The target is mannose-1-phosphate guanylyltransferase 1.

Target sequence: MELPYRVEKPWGYELVWARTDRYVGKIIHIEPGHLLSLQYHNQKDETIFVLRGEIIFRIKEGEKLVERRMREGESCHIPPLTVHQMEAVSSADLLEASTPELDDVVRLEDRYGRV

Starting minibinder sequence: NEMDAKLMLTLFPHYKRFEKSGDVEYMAGIVERVIGIPEDPKLKKLLRKLLEYVKAGDKKGAKEQVKKIQNEPIVRKEIAKQ

This is the structural model for those sequences.
């Protein structure tokens, strides 16, 4: 598939701008007030970075789901099997760098019925 | 439940990586994150014991514990589907 390419989502879209057998780079655009799935990845190791806007980032630490507000310039590492969720406070663009695992998401809760 | 059993199957590739690398910090992190996901208290107990062995660097204990998890009836059933 030719780069870059766009994947439409119920909360916005993903723009995949880099993809090899070793890494993926994408932009995640989230419309304001939208909530991504509570999810984890089986193998994918990723880091997100807030390019624009503001999100509430939820990440499971031990038994508790911890919230933090993330703004432009902030990043967070999301290792494999880390339960996490993102919610856009304002229109948000995130940069994602990750390992290249396909079809590697497990959704635990999803506002849009994809579970 | 079936979701918990499927989660145990995702643990095994990470454990195989640990067997080769010996990276205790990596594997402990994996087990710590997995413990928080299942609802089955028996699986949580088995995972806590695995974490103990991994943190102690006890590879023999960790291997035996992974086999116990593999032998749980719901996990064996899920393995058989593969």
């Amino acid at each position: 598939m030719e780069l870059p390419y766009r994947v439409e989502k119920p909360w916005g879209y993903e723009l995949v701008w880099a993809r090899t057998d070793r890494y993926v780079g994408k932009i995640i655009h989230i419309e304001p007030g939208h909530l991504l799935s509570l999810q984890y990845h089986n193998q994918k190791d990723e880091t997100i970075f807030v390019l624009r806007g503001e999100i509430i980032f939820r990440i499971k630490e031990g038994e508790k789901l911890v919230e933090r507000r993330m703004r432009e310039g902030e990043s967070c590492h999301i290792p494999p099997l880390t339960v996490h969720q993102m919610e856009a406070v304002s229109s948000a663009d995130l940069l994602e760098a990750s390992t290249p695992e396909l079809d590697d998401v497990v959704r635990l809760e999803d506002r849009y019925g994809r579970v | 439940n079936e979701m918990d059993a499927k989660l145990m199957l995702t643990l095994f590739p990470h454990y195989k990586r640990f067997e080769k690398s010996g990276d205790v910090e990596y594997m402990a992190g994996i087990v710590e994150r997995v413990i928080g996901i299942p609802e089955d208290p028996k699986l949580k107990k088995l995972l806590r014991k695995l974490l103990e062995y991994v943190k102690a660097g006890d590879k023999k204990g960790a291997k035996e514990q992974v086999k116990k998890i593999q032998n749980e009836p719901i996990v064996r059933k899920e393995i058989a589907k593969q």

Every structure and every effect on binding described here comes from a prediction model, not from a laboratory measurement.

Round 1. Could p.Leu7Trp/p.Ile30Phe/p.Lys44Ala boost the binder's affinity for the target?

Result: No, predicted binding falls far below that of the starting design, which remains the baseline. There, binder Leu7 rests against target Tyr40, Ile30 meets target Leu81, and Lys44 forms a salt bridge with target Glu63. The variant cannot be placed reliably on the target. Larger aromatic rings may crowd the interface, but their effect cannot be separated from the loss of charge.

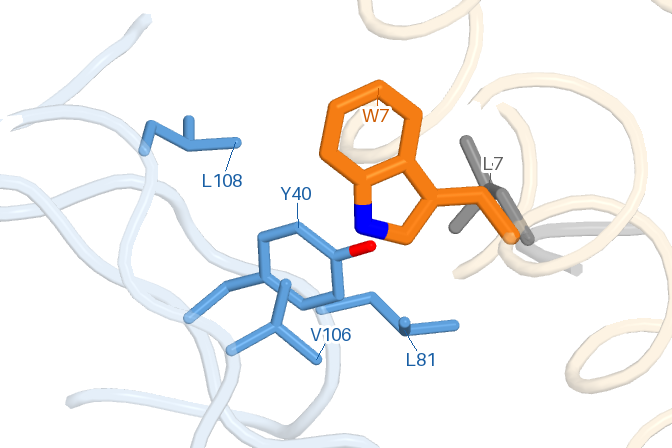
p.Leu7Trp overlaid on the baseline pose, with the old side chain gray, the new one orange, and target Tyr40, Leu81, Val106 and Leu108 blue. Dashes in these pictures mark polar contacts in a single prediction; a bond that most other predictions lack is treated as absent in the text.

Round 2. Does p.Ile37Phe/p.Lys44His strengthen binding to the target?

Result: No, modelled binding stays about the same, and the baseline is kept. Binder Ile37 lies against target Tyr40 and Val83, whereas neither Phe37 nor His44 finds a lasting partner. The binder also loses its Leu7 contact and a backbone hydrogen bond from Gly36 to target Lys60. New packing, of binder Thr10 on target Leu81 and binder Ile30 on target Pro80, may compensate.

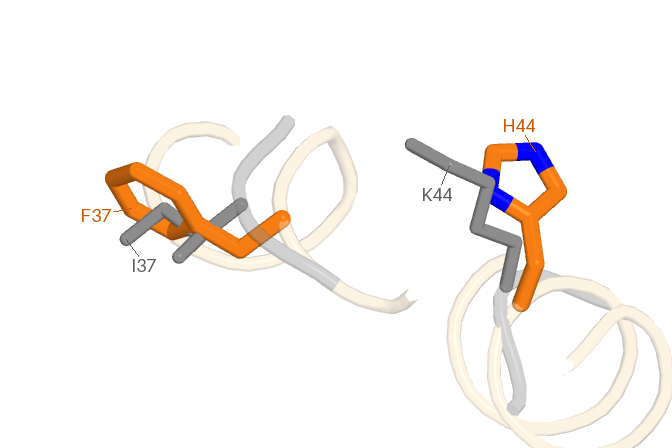
p.Ile37Phe/p.Lys44His, with the old binder overlaid on the new pose and no target residue near enough to draw.

Round 3. Would p.Gly36Ala make the binder better?

Result: Probably, yes; predicted binding improves, and this becomes the baseline. In the binder's second helix, Ala36 keeps the backbone hydrogen bond to target Lys60 and now packs against that residue too. Binder Ile30 also gains contact with target Pro80. The added methyl group plausibly suits the hydrocarbon part of lysine, and alanine generally supports a helix better than glycine.

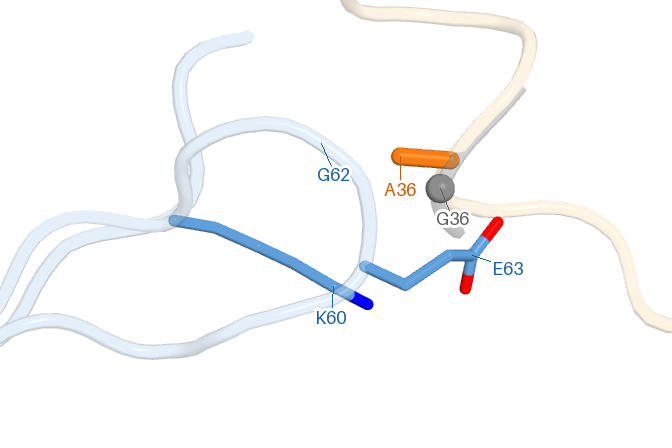
p.Gly36Ala beside target Lys60, Gly62 and Glu63.

Round 4. Could p.Met3Arg/p.Ala5Gly/p.Thr10Ala raise the binder's affinity?

Result: Yes, a large gain is predicted, and all three first-helix substitutions are carried forward. Binder Met3 only grazes target Leu108, while Arg3 packs against it, perhaps using its long hydrocarbon stem. Binder Ala10, like threonine, sits against target Asn42 and hydrogen-bonds through its backbone to target Gln43. Position 5 has no stable contact either way, and binder Ile30 leaves target Pro80. Arg3 is a tempting explanation, but its contribution is not isolated.

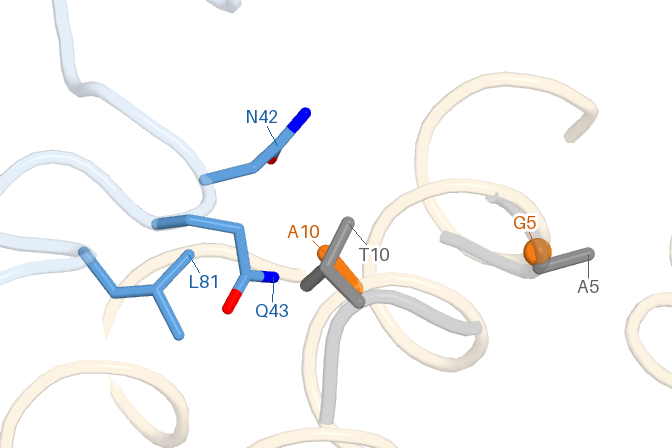
p.Ala5Gly/p.Thr10Ala, shown with target Asn42, Gln43 and Leu81.

Round 5. Does p.Pro13Trp/p.Ile35Lys/p.Ala36Arg strengthen binding?

Result: No, computed binding gets much weaker, so the baseline stands. Beforehand, binder Pro13 contacts target Gln43, Ile35 brushes target Glu63, and Ala36 engages target Lys60. Afterward, no dependable binding arrangement emerges. Extra positive charge near target Lys60 could be repulsive, and the added bulk may not fit, but the cause is unresolved.

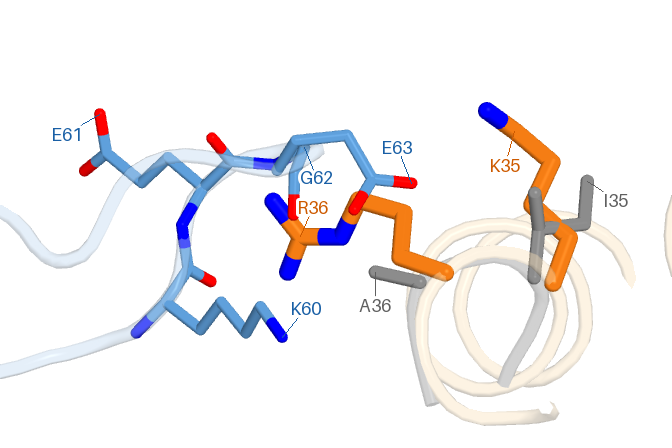
p.Ile35Lys/p.Ala36Arg overlaid on the baseline pose, near target Lys60, Glu61, Gly62 and Glu63.

Round 6. Would p.Lys6Gln/p.Pro13Glu improve the binder?

Result: Probably, yes; the prediction is better, and both substitutions join the baseline. Binder position 6 still has no regular partner, and Glu13 touches target Gln43 less than proline does. The gains lie elsewhere: binder Arg3 reaches target Val106, and binder Arg17 hydrogen-bonds to target Gln43, although Ala10 loses its backbone bond there. Removing a proline may let the first helix settle more favorably.

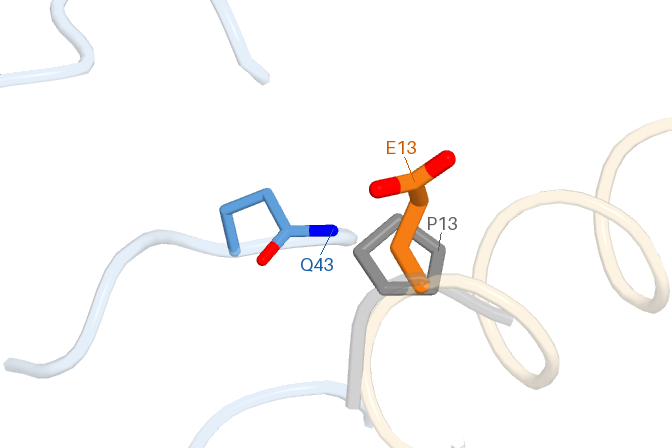
p.Pro13Glu next to target Gln43.

Round 7. Could p.Arg3Pro/p.Tyr26Ser boost affinity for the target?

Result: No, binding is expected to drop sharply, and neither substitution is kept. Binder Pro3 loses arginine's packing on the target strand residues Val106 and Leu108. Ser26 gives up tyrosine's faint contact with target Pro80, and binder Ile30 parts from target Leu81. Reduced coverage of nonpolar target surface is a reasonable explanation.

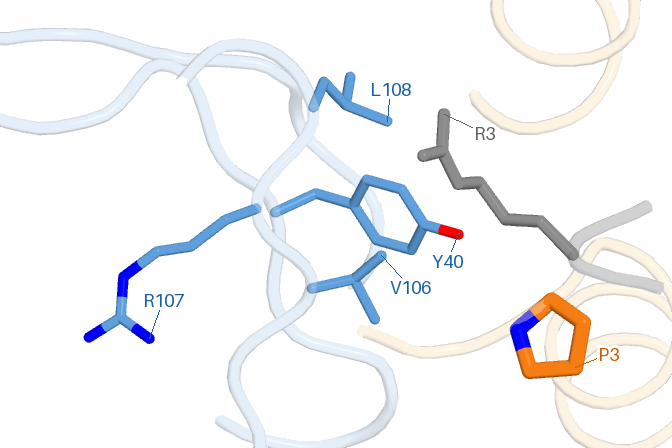
p.Arg3Pro with target Tyr40, Val106, Arg107 and Leu108.

Round 8. Does p.His14Lys tighten binding to the target?

Result: No, predicted binding gets far weaker, so histidine stays. From the binder's first helix, His14 hydrogen-bonds to the target's Asn42 backbone and to Gln43, while nestling against target Gln43 and Pro80. Lysine keeps the Gln43 bond but trades the rest for contact with target Leu81, and binder Arg17 loses its own Gln43 bond. This lone substitution suggests that a compact, polar ring fits these target loops better than a flexible, charged chain.

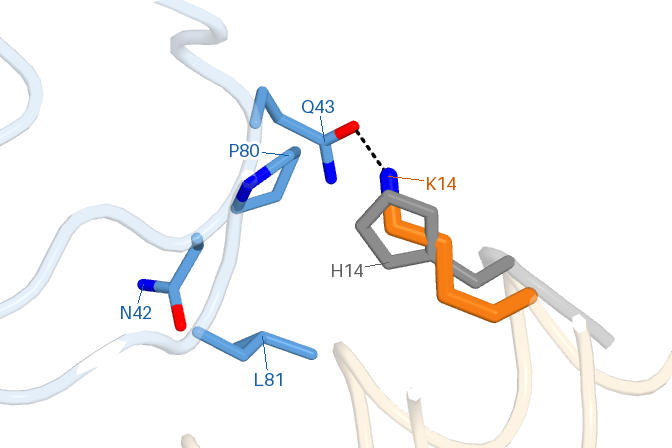
p.His14Lys among target Asn42, Gln43, Pro80 and Leu81.

Round 9. Would p.Glu13Gln/p.Arg33His make a better binder?

Result: Probably not; it looks worse and is set aside. Binder Arg33 lies along the target loop at Pro79, Leu81 and Thr82, hydrogen-bonding to Thr82 and the Pro80 backbone. His33 retains only packing on Thr82, presumably for lack of reach. Binder Arg3, His14 and Ile30 also lose interactions. The gains, including hydrogen bonds from binder Gln13 to target Gln43 and binder Tyr26 to target Asp45, apparently fall short.

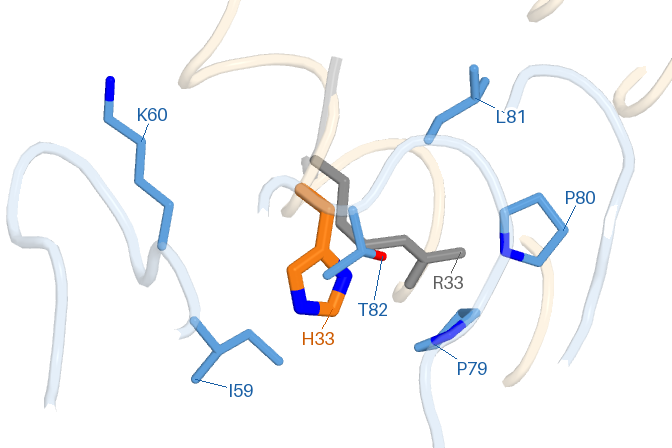
p.Arg33His facing target Pro79, Pro80, Leu81 and Thr82.

Round 10. Could p.Leu7Arg/p.Glu13Phe/p.Val34Ala increase affinity?

Result: No, modelled binding is greatly reduced, and the baseline holds. Binder Arg7 hydrogen-bonds to target Tyr40 and shifts its packing to target Leu81, which Ala34 scarcely reaches, unlike valine. Phe13 leans on target Gln43, but binder His14 and Arg17 lose their bonds to it. Among other shifts, binder Arg3 trades target Leu108 for a bond to the Arg107 backbone. New polar contacts may be poor replacements for snug nonpolar packing.

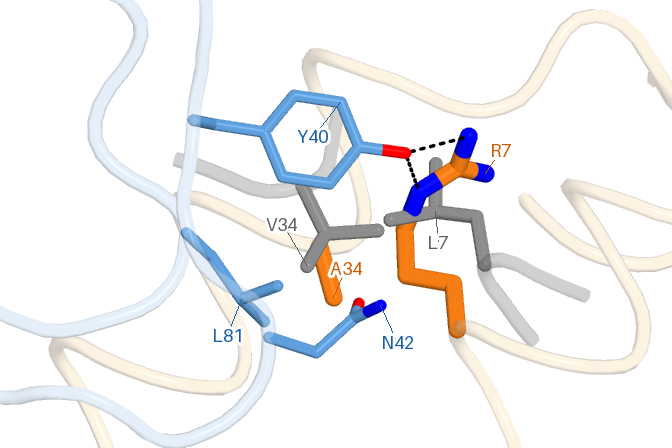
p.Leu7Arg/p.Val34Ala near target Tyr40, Asn42 and Leu81.

Round 11. Does p.Glu39Lys strengthen the interaction?

Result: No, predicted binding stays about level, and Glu39 is retained. This binder loop position makes no persistent target contact with either side chain, which probably explains why reversing its charge matters so little.

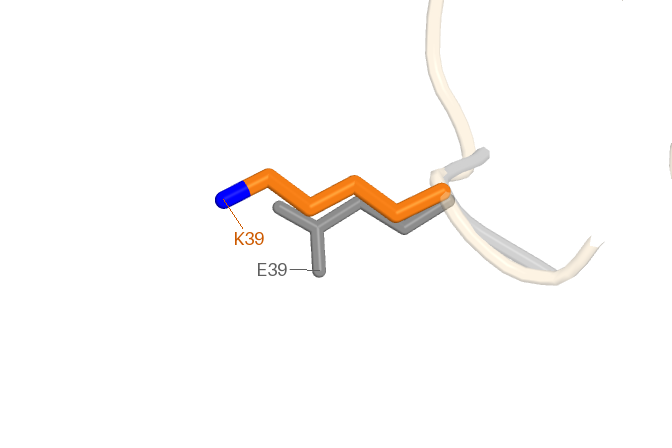
p.Glu39Lys, with no target residue close enough to show.

Round 12. Would p.Arg17Asn make the binder better?

Result: Probably not; it looks essentially unchanged, and the baseline stays. Binder Asn17 lacks arginine's hydrogen bond to target Gln43, and binder His14 loses its bond to the same residue. These bonds therefore seem dispensable, suggesting that the value of His14 lies more in its packing and its bond to the target's Asn42 backbone.

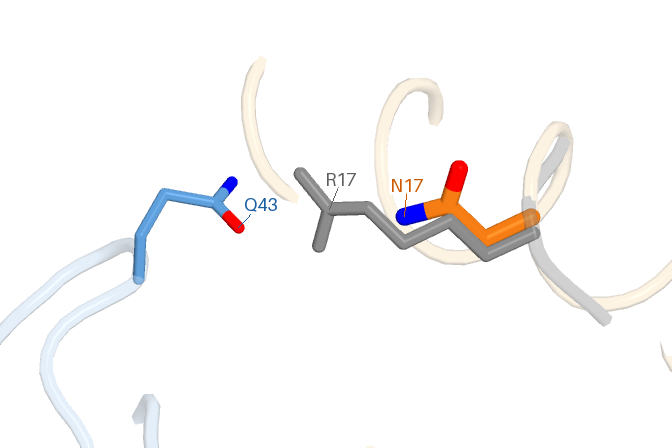
p.Arg17Asn alongside target Gln43.

Round 13. Could p.His14Ser/p.Arg17His/p.Arg33Ser boost the binder's affinity?

Result: No, a steep decline is predicted, and the variant is dropped. It has no trustworthy placement on the target, so its contacts cannot be read. Serines are probably too short to reproduce the hold of binder His14 and Arg33 on the target loops around Asn42 and Pro80. Given round 12, losing the Arg17 bond seems a less likely cause.

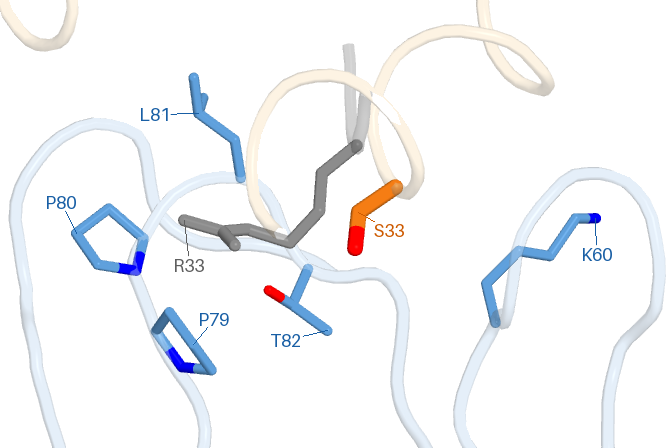
p.Arg33Ser with target Lys60, Pro79, Pro80, Leu81 and Thr82.

Round 14. Does p.Leu7Val/p.Glu13Lys/p.Ile30Tyr strengthen binding?

Result: No, computed binding is much weaker, leaving the baseline in place. The model cannot settle on a bound arrangement. Valine may fall short of target Tyr40, which binder Leu7 reaches, and tyrosine may crowd target Leu81, where binder Ile30 fits. The charge reversal near target Gln43 could also contribute.

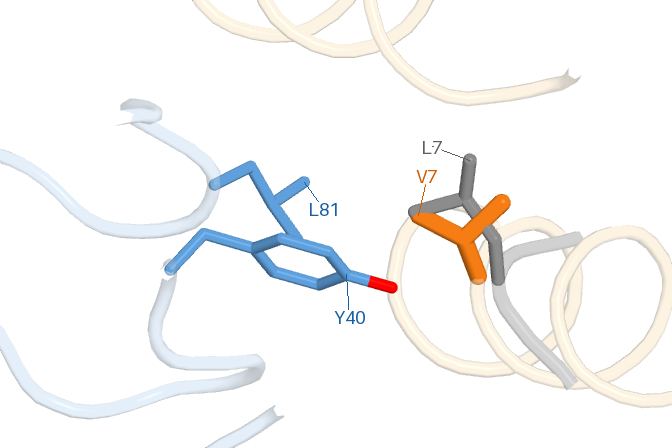
p.Leu7Val beside target Tyr40 and Leu81.

Round 15. Would p.Leu7Ile/p.Ile37Val improve the design?

Result: Probably not; it looks worse and is not adopted. Binder Ile7 keeps contact with target Tyr40 and adds Leu81, but the shorter Val37 only skims target Tyr40 and Val83. Binder Arg3 also loses target Val106. Looser packing at position 37 may contribute, yet round 2 loses those contacts without a net cost, so they are not a complete explanation.

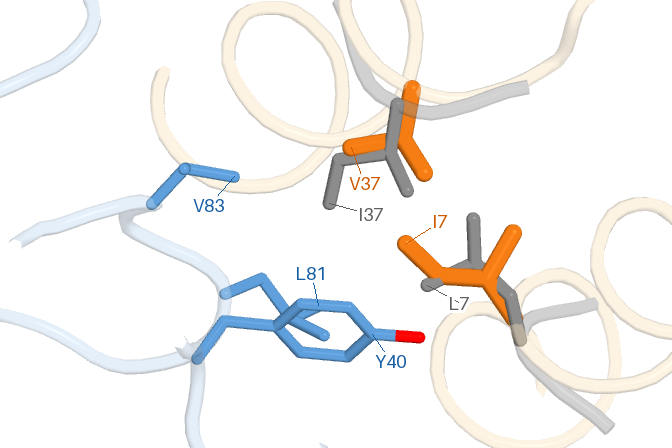
p.Leu7Ile/p.Ile37Val with target Tyr40, Leu81 and Val83.

Round 16. Could p.Arg3Tyr/p.Arg17Leu/p.Arg33His raise affinity for the target?

Result: No, binding is expected to fall substantially, and the baseline is unchanged. Binder Tyr3 holds target Val106 but not Leu108, and Leu17 cannot replace the hydrogen bond to target Gln43. His33 touches target Pro79 and Thr82 without arginine's hydrogen bonds, while the contacts of binder His14 and Ile30 shift. The echo of round 9 points toward position 33, although neither round tests it alone.

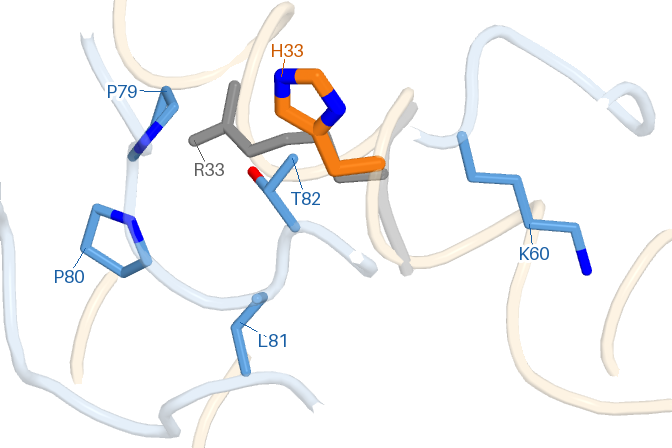
p.Arg33His near target Lys60, Pro79, Pro80, Leu81 and Thr82.

Round 17. Does p.Leu7Phe/p.Lys44Met make binding stronger?

Result: No, predicted binding gets far weaker, and both substitutions are discarded. Binder Phe7 still rests on target Tyr40, while Met44, in the third helix, replaces the salt bridge to target Glu63 with a glancing contact. Because round 2 tolerates losing that bridge, an awkward fit of the ring is possible, but the contacts do not explain so large a drop.

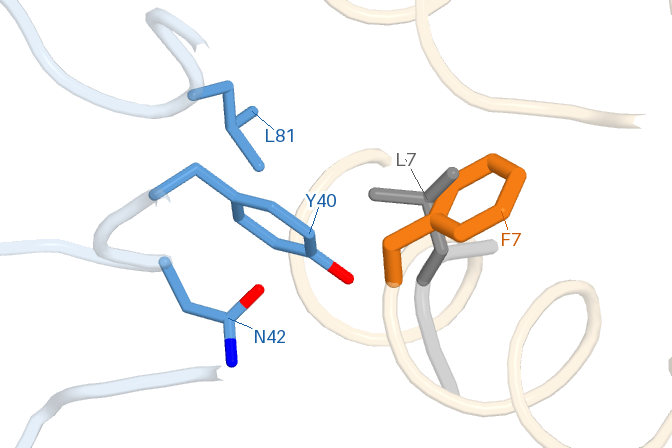
p.Leu7Phe among target Tyr40, Asn42 and Leu81.

Round 18. Would p.Arg33Leu/p.Lys44Ala make the binder better?

Result: Probably not; it looks far worse, with no reliable complex predicted, and the baseline stands. Leucine's side chain cannot supply the hydrogen bonds from binder Arg33 to target Pro80 and Thr82, and alanine cannot pair with target Glu63. Losing these polar attachments together may leave too little to orient the binder.

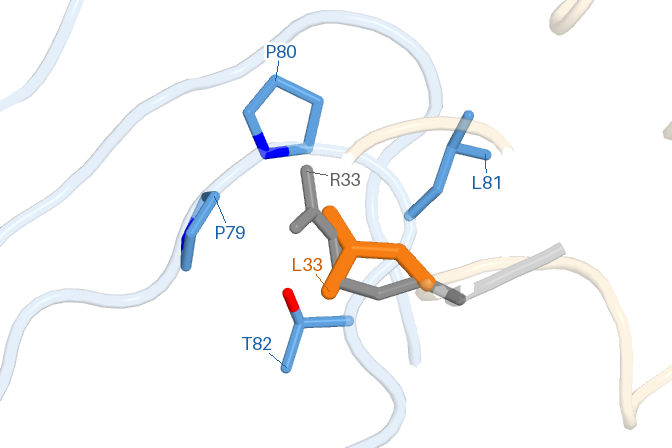
p.Arg33Leu overlaid on the baseline pose, beside target Pro79, Pro80, Leu81 and Thr82.

The best design combines rounds 3, 4 and 6, giving p.Met3Arg/p.Ala5Gly/p.Lys6Gln/p.Thr10Ala/p.Pro13Glu/p.Gly36Ala. It is predicted to bind far better than the starting design, and its interface is modelled with confidence.

Final sequence: NERDGQLMLALFEHYKRFEKSGDVEYMAGIVERVIAIPEDPKLKKLLRKLLEYVKAGDKKGAKEQVKKIQNEPIVRKEIAKQ

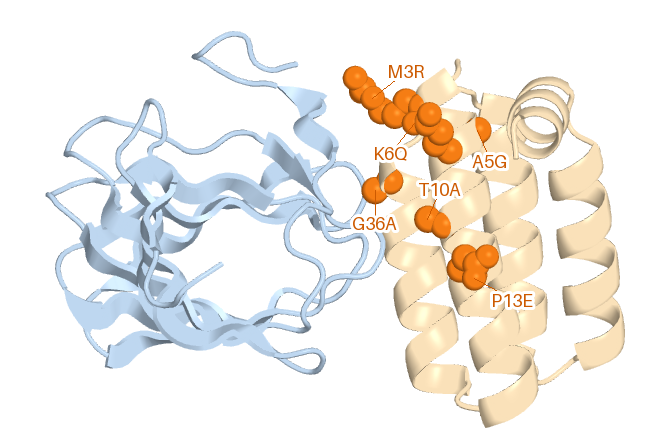
The whole final complex, with the target pale blue, the binder pale orange, and side chains that differ from the start as orange spheres.

Against this target, the predictions favor medium-sized aliphatic side chains on the nonpolar patch: binder Leu7 and Ile37 against target Tyr40, with Ile37 also reaching Val83, and binder Ile30 and Val34 against target Leu81. Beside these, they favor residues that both pack and hydrogen-bond to the target's loop backbones, namely His14 at target Asn42 and Arg33 along target Pro79 to Thr82. Of that pair, only His14 is tested alone.

Elsewhere, the favored binder has a long Arg3 across target Val106 and Leu108, a small Ala10 at target Asn42, Ala36 against target Lys60, and no proline at position 13. Binder Lys44 pairs with target Glu63, though the need for it is uncertain, and positions 17 and 39 tolerate the single substitutions tried.

The predictions argue against replacing binder His14 or Arg33, reshaping or charging Leu7, putting aromatic rings at position 30, and crowding target Lys60 with positive charge. Most of these cautions rest on combined substitutions, so they are best treated as inferences.